Interviewer: A loop phenylalanine, ringed by binder side chains, stands out at this site on a DUF6455 family protein from Sulfitobacter sediminilitoris. The binder is a nanobody, numbered sequentially along its chain.

Target: MGPSMSEDWIRRFDERMALWRSMRSVTGAELAYGRHSKDVQEDIRKGIITCHECSATRACRLWLADAAQGTPPPFFCPNRERFIRLSEMASVH

Starting nanobody: QVQLVESGGGLVQAGGSLRLSCAASGAVSSLRVMTWFRQAPGKEREFVAAVDLREGEITYLPSVKGRFTISRDNAKNTVYLQMSSLKPEDTAVYYCGGNTKKYALDYDYFDYWGQGTQVTVSS

Folding the sequences together gives this model.
Amino acid sequence: MGPSMSEDWIRRFDERMALWRSMRSVTGAELAYGRHSKDVQEDIRKGIITCHECSATRACRLWLADAAQGTPPPFFCPNRERFIRLSEMASVH
Amino acid sequence: QVQLVESGGGLVQAGGSLRLSCAASGAVSSLRVMTWFRQAPGKEREFVAAVDLREGEITYLPSVKGRFTISRDNAKNTVYLQMSSLKPEDTAVYYCGGNTKKYALDYDYFDYWGQGTQVTVSS
């Protein structure tokens, strides 16, 4: 494939990173500043990869447009259990 | 091998109601999610509502939330879309989609589609 494939990939990556950040914010899965174990760092990396590979991005955008802050992740999110775990960690303080 | 057949479309005046049905047959136990999409002329298929057939969880397109209700009859392997307070912008061909995985809700990733049923809302 020609050079235009790399531009499509970069745009897709940026879009998926925006969805990752928005889902973390809405579901309360943003961890406060502080030390993160290697296990937490790896969990975050896996979550980002999962959003990059997600097959529900249109549904995700629509859900995010209407979701109130603190809403649990939707059933179709492949990161659902990850966002639940991260949100529980964020709330322990 | 799942077949999906939509019915219940038609012409209705604004403010009116319709109930769409999607009957599933064949290897229906393989389905995890059933979804309603719609497509207006010149636009992409748009997600409307989905139900997780195992856990019963539902999600709606925000613009139809409160006006449309997805429901199911497991004995008949049928999913319904009750549409109320219809508006001209709801005019579209409505499609039933079926998927074996709950995480693949983008149109491109559905395993099964019905033929569609036309809904026309006049002003």
């Amino acid at each position: 494939m020609g050079p235009s494939m790399s531009e499509d990939w970069i745009r897709r990556f940026d879009e998926r990173m925006a969805l990752w950040r928005s889902m973390r914010s809405v579901t309360g899965a943003e961890l406060a500043y502080g030390r993160h174990s290697k296990d937490v760092q790896e969990d975050i990396r896996k979550g980002i990869i999962t959003c990059h590979e997600c097959s529900a991005t249109r549904a995700c955008r629509l859900w995010l447009a209407d979701a109130a802050q603190g809403t649990p992740p939707p059933f179709f999110c492949p990161n659902r259990e990850r966002f639940i775990r991260l949100s529980e960690m964020a709330s322990v303080h | 091998q799942v077949q999906l057949v939509e019915s219940g479309g038609g012409l209705v005046q604004a403010g009116g109601s319709l109930r769409l049905s999607c009957a599933a047959s064949g290897a229906v136990s393989s389905l995890r999610v059933m979804t309603w999409f719609r497509q207006a002329p010149g636009k992409e298929r748009e997600f409307v509502a989905a139900v997780d057939l195992r856990e019963g969880e539902i999600t709606y397109l925000p613009s139809v939330k409160g006006r449309f209700t997805i429901s199911r009859d497991n004995a008949k392997n049928t999913v319904y879309l009750q549409m109320s307070s219809l508006k001209p912008e709801d005019t579209a061909v409505y499609y039933c989609g079926g998927n074996t995985k709950k995480y693949a809700l983008d149109y491109d990733y559905f395993d099964y589609w019905g033929q569609g049923t036309q809904v026309t809302v006049s002003s």

How do they meet?

Designer: Every structure and verdict on binding here comes from prediction, not measurement. That phenylalanine is the target's Phe75, in a loop met by CDR2 and CDR3. CDR3 also reaches the start of the target's Thr57 helix, while the framework lies further along it.

Interviewer: Take the opening trial: the binder's CDR3 gets phenylalanine in place of Leu105 and glutamine in place of Asp106.

Designer: The modelled interaction gets weaker. Leu105 lies against target Ala56, Ala59 and Phe76, while Asp106 hydrogen-bonds to the target backbone from Ala56 to Arg58. Aspartate suits a helix's start, where backbone NH groups are exposed, and neutral, longer glutamine may fit less well. The variant has no reliable pose, so its contacts are unknown.

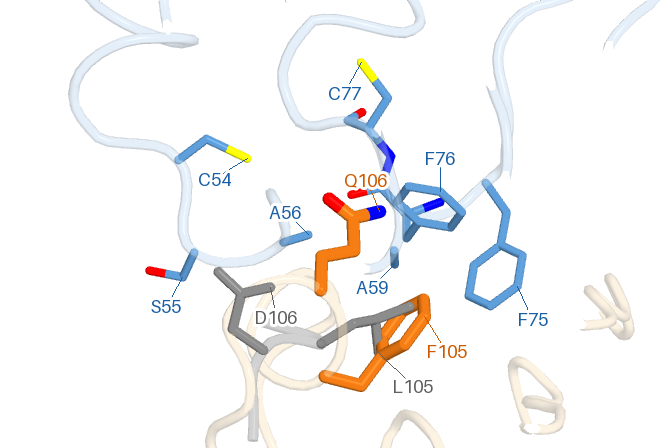
Gln106 and Phe105 overlaid on the incumbent's pose near target Ser55, Ala56 and Phe76, with old side chains gray, new ones orange and the target blue. In every panel, a dashed line is a polar contact in that particular model; the description keeps to bonds found in a majority of the models.

Interviewer: What about valine in place of Tyr103, lysine in place of Ala104 and phenylalanine in place of Leu105?

Designer: The calculation strongly disfavors them. The binder's Tyr103 covers target Phe76, Cys77 and Pro78, a span valine probably cannot match, while Ala104 only grazes target Ser55. With the pose uncertain, no single edit can be blamed.

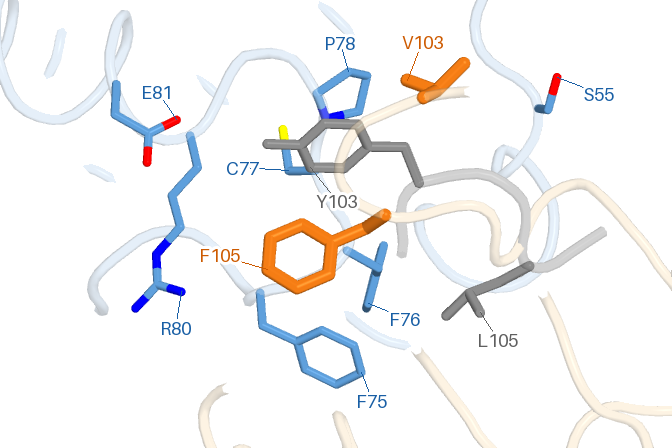
Phe105 and Val103 overlaid on the incumbent's pose beside target Phe75 through Pro78.

Interviewer: And isoleucine in place of Lys102, phenylalanine in place of Tyr103 and glutamine in place of Tyr107?

Designer: Predicted binding weakens. The binder's Lys102 touches target Phe75 but sits near the like-charged Arg80, so removing its charge might seem helpful. Position 103 keeps its ring, and Tyr107 only brushes target Arg58. The old contacts offer little explanation, and the new ones are unresolved.

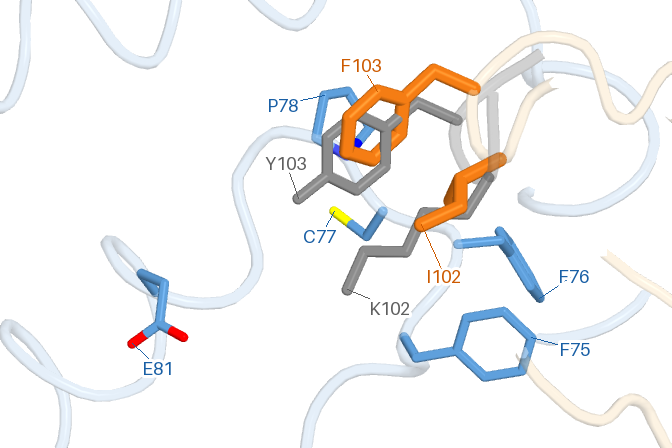
Phe103 and Ile102 beside target Phe75, Phe76 and Pro78.

Interviewer: Suppose glutamine in place of Tyr107 comes with glutamate in place of Asp108.

Designer: The calculation is about indifferent, and the starting design remains the incumbent. Glutamate preserves the salt bridge to target Arg58, while Gln107 makes no lasting contact. The binder's Val33 also gains contact with target Phe75. Either acid seems able to serve at 108.

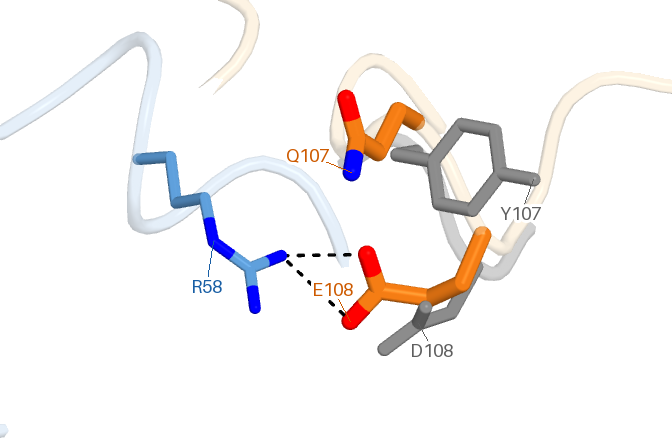
Gln107 and Glu108 with target Arg58.

Interviewer: In the binder's CDR2, how about leucine in place of Asp52 and serine in place of Thr59?

Designer: That pair is disfavored by the calculation. Both original residues rest against target Phe75, and Thr59 also meets Phe76. Serine lacks threonine's methyl group and leucine changes a polar neighbor's shape, either of which could spoil the fit. The placement is too doubtful to tell.

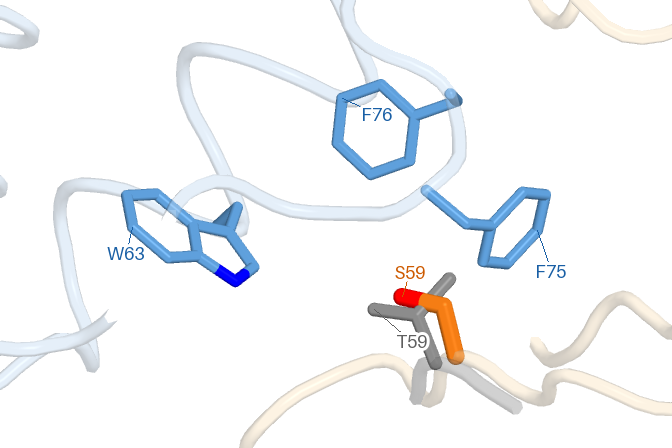
Ser59 near target Trp63, Phe75 and Phe76.

Interviewer: Back in CDR3, take leucine in place of Tyr103, asparagine in place of Ala104 and tryptophan in place of Asp106.

Designer: The modelled interaction gets much weaker, with no dependable pose. The binder loses both its ring against target Pro78 and its carboxylate at the helix start. Tryptophan's side chain cannot accept hydrogen bonds as aspartate does, which plausibly contributes.

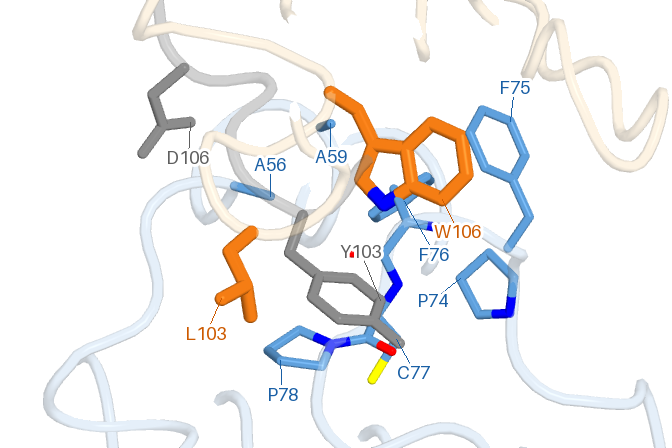
Trp106 and Leu103 overlaid on the incumbent's pose near target Ala56, Phe76 and Pro78.

Interviewer: What happens with arginine in place of Asp106, proline in place of Tyr107 and lysine in place of Tyr109?

Designer: These are heavily disfavored by the calculation. They bring positive charge toward target Arg58 and the helix's partially positive end. Proline may also distort CDR3, and the binder gives up the Tyr109 ring that touches target Ser55. All this is inference, since the pose is unsettled.

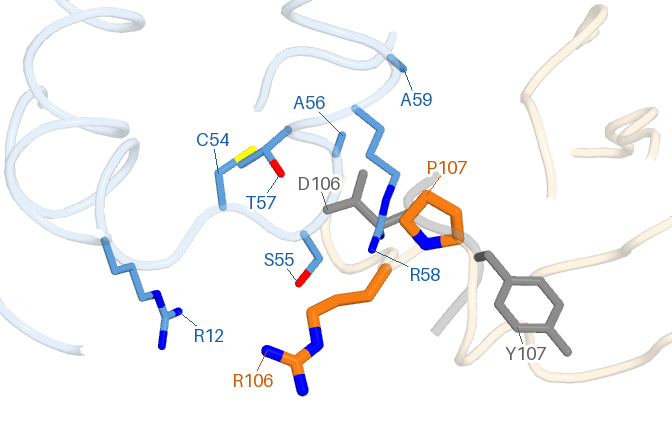
Arg106 and Pro107 overlaid on the incumbent's pose beside target Ser55 through Ala59.

Interviewer: Consider tryptophan in place of Glu57, valine in place of Ile58 and valine in place of Lys102.

Designer: The predicted interaction is weaker. All these binder positions border target Phe75, Ile58 only marginally. Glu57 in CDR2 also forms a salt bridge with target Arg80, which tryptophan cannot supply. That may be the cost, though no trustworthy pose confirms it.

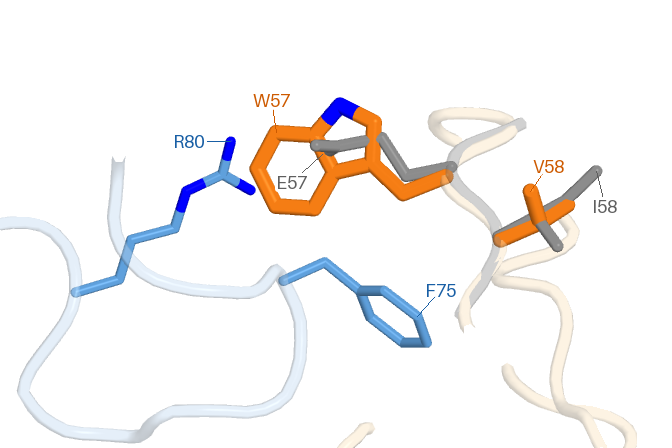
Trp57 and Val58 overlaid on the incumbent's pose near target Phe75 and Arg80.

Interviewer: And serine in place of Asp106, with phenylalanine in place of Tyr109?

Designer: Modelled binding falls sharply, and the placement becomes unreliable. Binder position 109 loses only a hydroxyl, so suspicion falls on 106. Serine can cap a helix, but it lacks aspartate's charge and reach toward the target backbone.

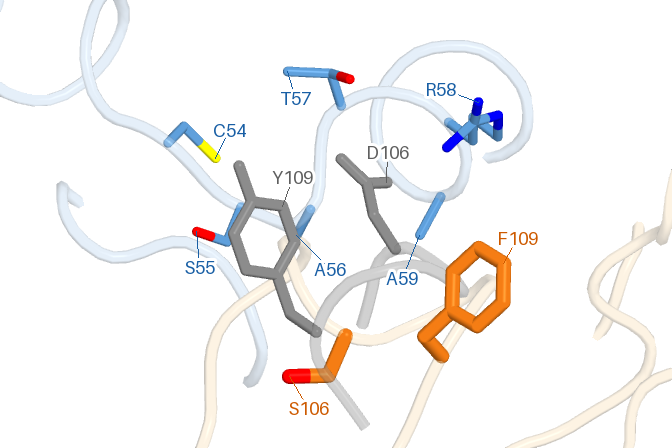
Ser106 and Phe109 overlaid on the incumbent's pose beside target Ser55 through Ala59.

Interviewer: How does the binder fare with aspartate in place of Ser29, threonine in place of Ala104 and glycine in place of Leu105?

Designer: The modelled interaction gets stronger, and all three edits enter the new incumbent. Position 29, in CDR1, stays out of steady contact. Thr104 and Gly105 only skim target Ser55, Ala56 and Phe76, and binder positions 105 and 106 lose their backbone bonds to Ser55. Asp106 also loses its bond to the target's Thr57 side chain, but now bonds to the backbone from Thr57 to Ala59.

Elsewhere, binder Val33 meets target Phe75, and binder Thr59 gains contact with target Pro74 and a hydrogen bond to Phe75's backbone. Perhaps the nanobody settles differently, but no edit can be credited alone.

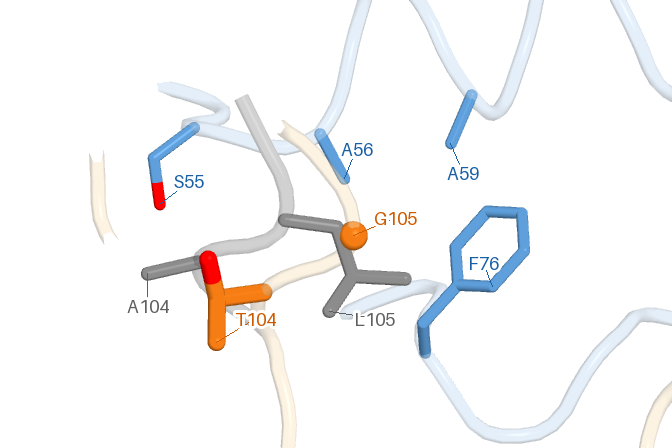
Gly105 and Thr104 beside target Ser55, Ala56, Ala59 and Phe76.

Interviewer: On that incumbent, what of asparagine in place of Asp106, isoleucine in place of Tyr107 and glutamate in place of Asp108?

Designer: The calculation disfavors them by a wide margin, leaving no credible pose. The binder's Tyr107 now leans on target Arg58, so replacing it may matter. Glu108 was tolerated earlier. Asparagine keeps aspartate's shape without its charge, hinting that charge counts at 106.

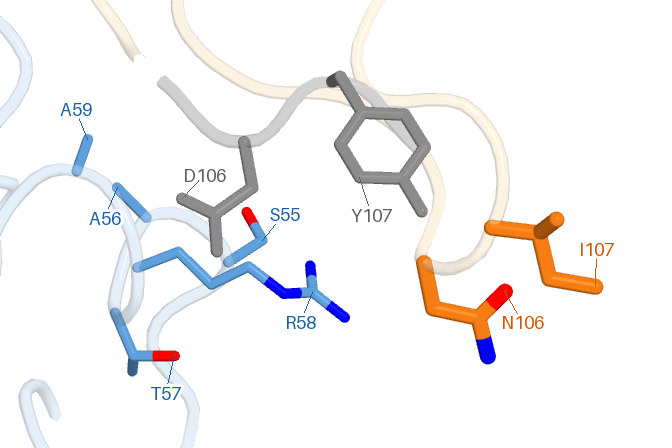
Asn106 and Ile107 overlaid on the incumbent's pose beside target Ser55 through Ala59.

Interviewer: What about phenylalanine in place of Gly105 and aspartate in place of Tyr109?

Designer: This pair is strongly favored by the calculation and carries forward. The binder's Phe105 fits against target Ala59, Phe75 and Phe76 and restores the backbone bond to Ser55. Framework Phe47 gains contact with target Leu62 and Trp63. Meanwhile binder Asp109 only grazes target Ser55, and Asp106 stops resting against it.

Filling a hydrophobic gap with a ring is the likeliest explanation, though the edits are not separated. Phe105 also appeared in two disfavored trials, so its companions evidently matter.

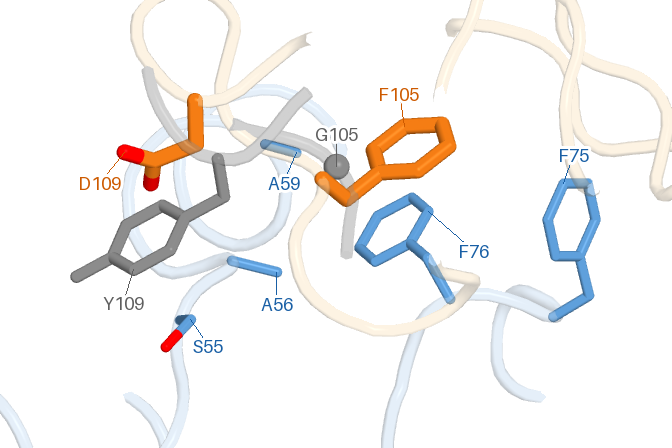
Phe105 and Asp109 near target Ser55, Ala59, Phe75 and Phe76.

Interviewer: Next comes tryptophan in place of Val33, plus tryptophan in place of Ala50.

Designer: Predicted binding becomes far weaker. These small binder residues, in CDR1 and CDR2, already touch target Phe75. The large rings probably crowd the space it occupies, although the variant cannot be placed with confidence.

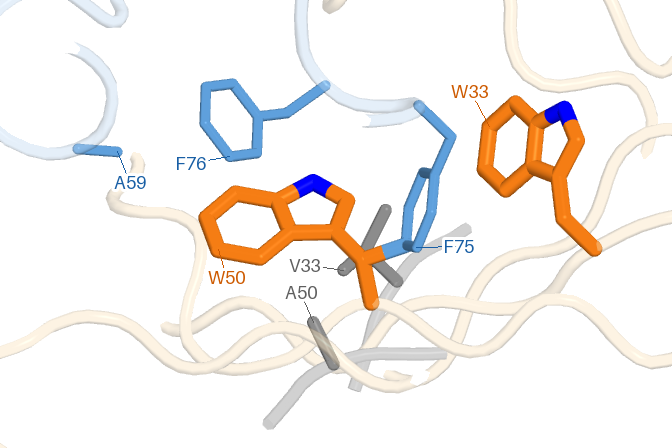
Trp50 and Trp33 near target Ala59, Phe75 and Phe76.

Interviewer: Take methionine in place of Val51, phenylalanine in place of Glu57 and tryptophan in place of Thr59.

Designer: Again the modelled interaction is much weaker, and the pose doubtful. Binder Val51 hardly reaches target Phe75, but the other edits remove the acid paired with target Arg80 and the threonine fitted against Pro74 through Phe76. Added aromatic surface apparently cannot compensate.

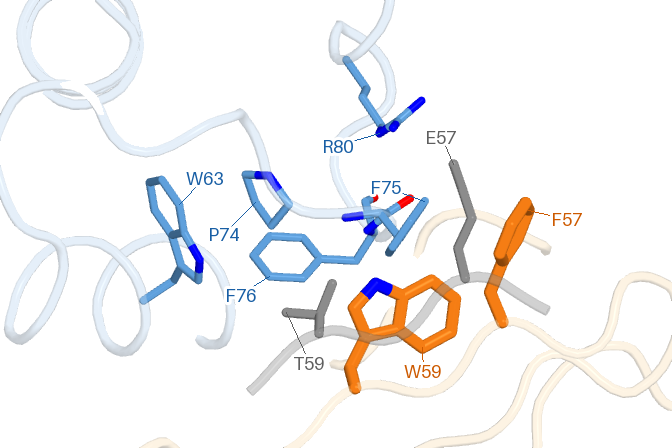
Trp59 and Phe57 near target Pro74, Phe75, Phe76 and Arg80.

Interviewer: How about valine in place of Ala50, valine in place of Thr59 and tyrosine in place of Phe105?

Designer: The calculation comes out strongly against them. All three binder positions touch target Phe75. Valine adds bulk at 50 and removes the hydroxyl at 59 that could bond to the target backbone, while tyrosine puts a hydroxyl into nonpolar surroundings. Without a firm pose, any could be responsible.

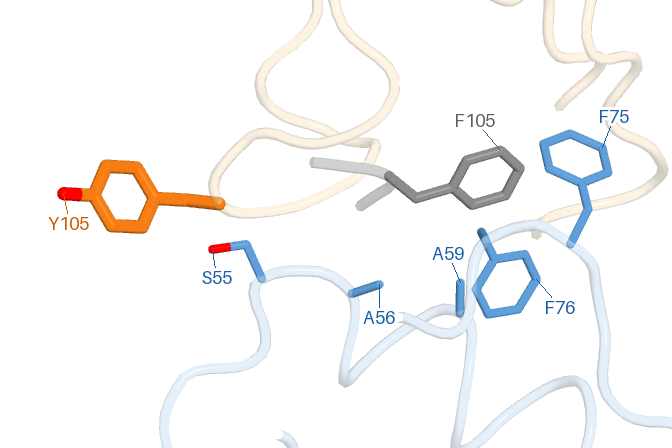
Tyr105 overlaid on the incumbent's pose near target Ala59, Phe75 and Phe76.

Interviewer: And glutamate in place of Asp52, serine in place of Lys102 and tryptophan in place of Tyr103?

Designer: The modelled interaction weakens greatly. Binder Asp52 and Lys102 flank target Phe75, and Tyr103 covers Phe76 through Pro78. Resizing all three may disrupt the fit around that loop, but the new contacts cannot be established.

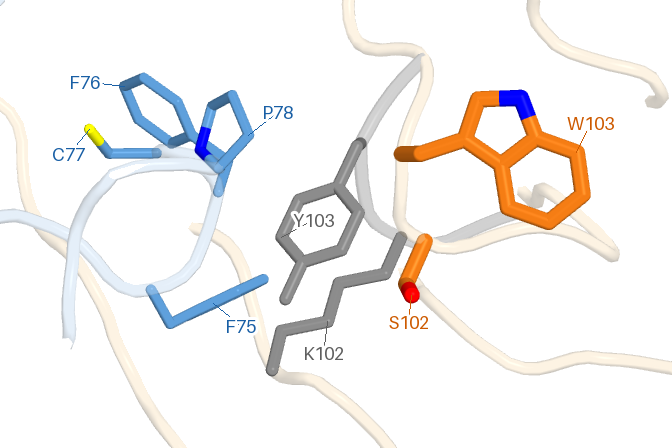
Trp103 and Ser102 overlaid on the incumbent's pose beside target Phe75 through Pro78.

Interviewer: Which design is best overall?

Designer: The incumbent carrying Asp29, Thr104, Phe105 and Asp109. Its predicted binding is far stronger than the starting design's, and its modelled interface is confident.

Final nanobody: QVQLVESGGGLVQAGGSLRLSCAASGAVDSLRVMTWFRQAPGKEREFVAAVDLREGEITYLPSVKGRFTISRDNAKNTVYLQMSSLKPEDTAVYYCGGNTKKYTFDYDDFDYWGQGTQVTVSS

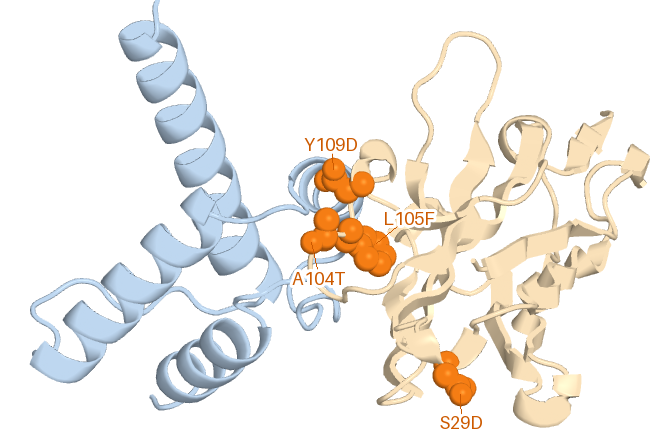
The final complex, with the target pale blue, the binder pale orange and side chains differing from the start as orange spheres.

Interviewer: What does this target want from a binder?

Designer: The predictions favor a close fit around target Phe75 and Phe76: small side chains at binder positions 33 and 50, threonine at 59, tyrosine at 103 and, with suitable neighbors, phenylalanine at 105. Asp52 and Lys102 complete that rim, while framework Phe47 meets the target helix at Leu62 and Trp63.

They also favor aspartate at binder position 106 for the helix start, acids at 44 and 108 for target Arg58, and glutamate at 57 for target Arg80. Since edits came in groups, these preferences are inferred. On the computed evidence, avoid replacing Asp106 or Tyr103, bringing positive charge toward the target's Arg58, or crowding its Phe75 with tryptophans.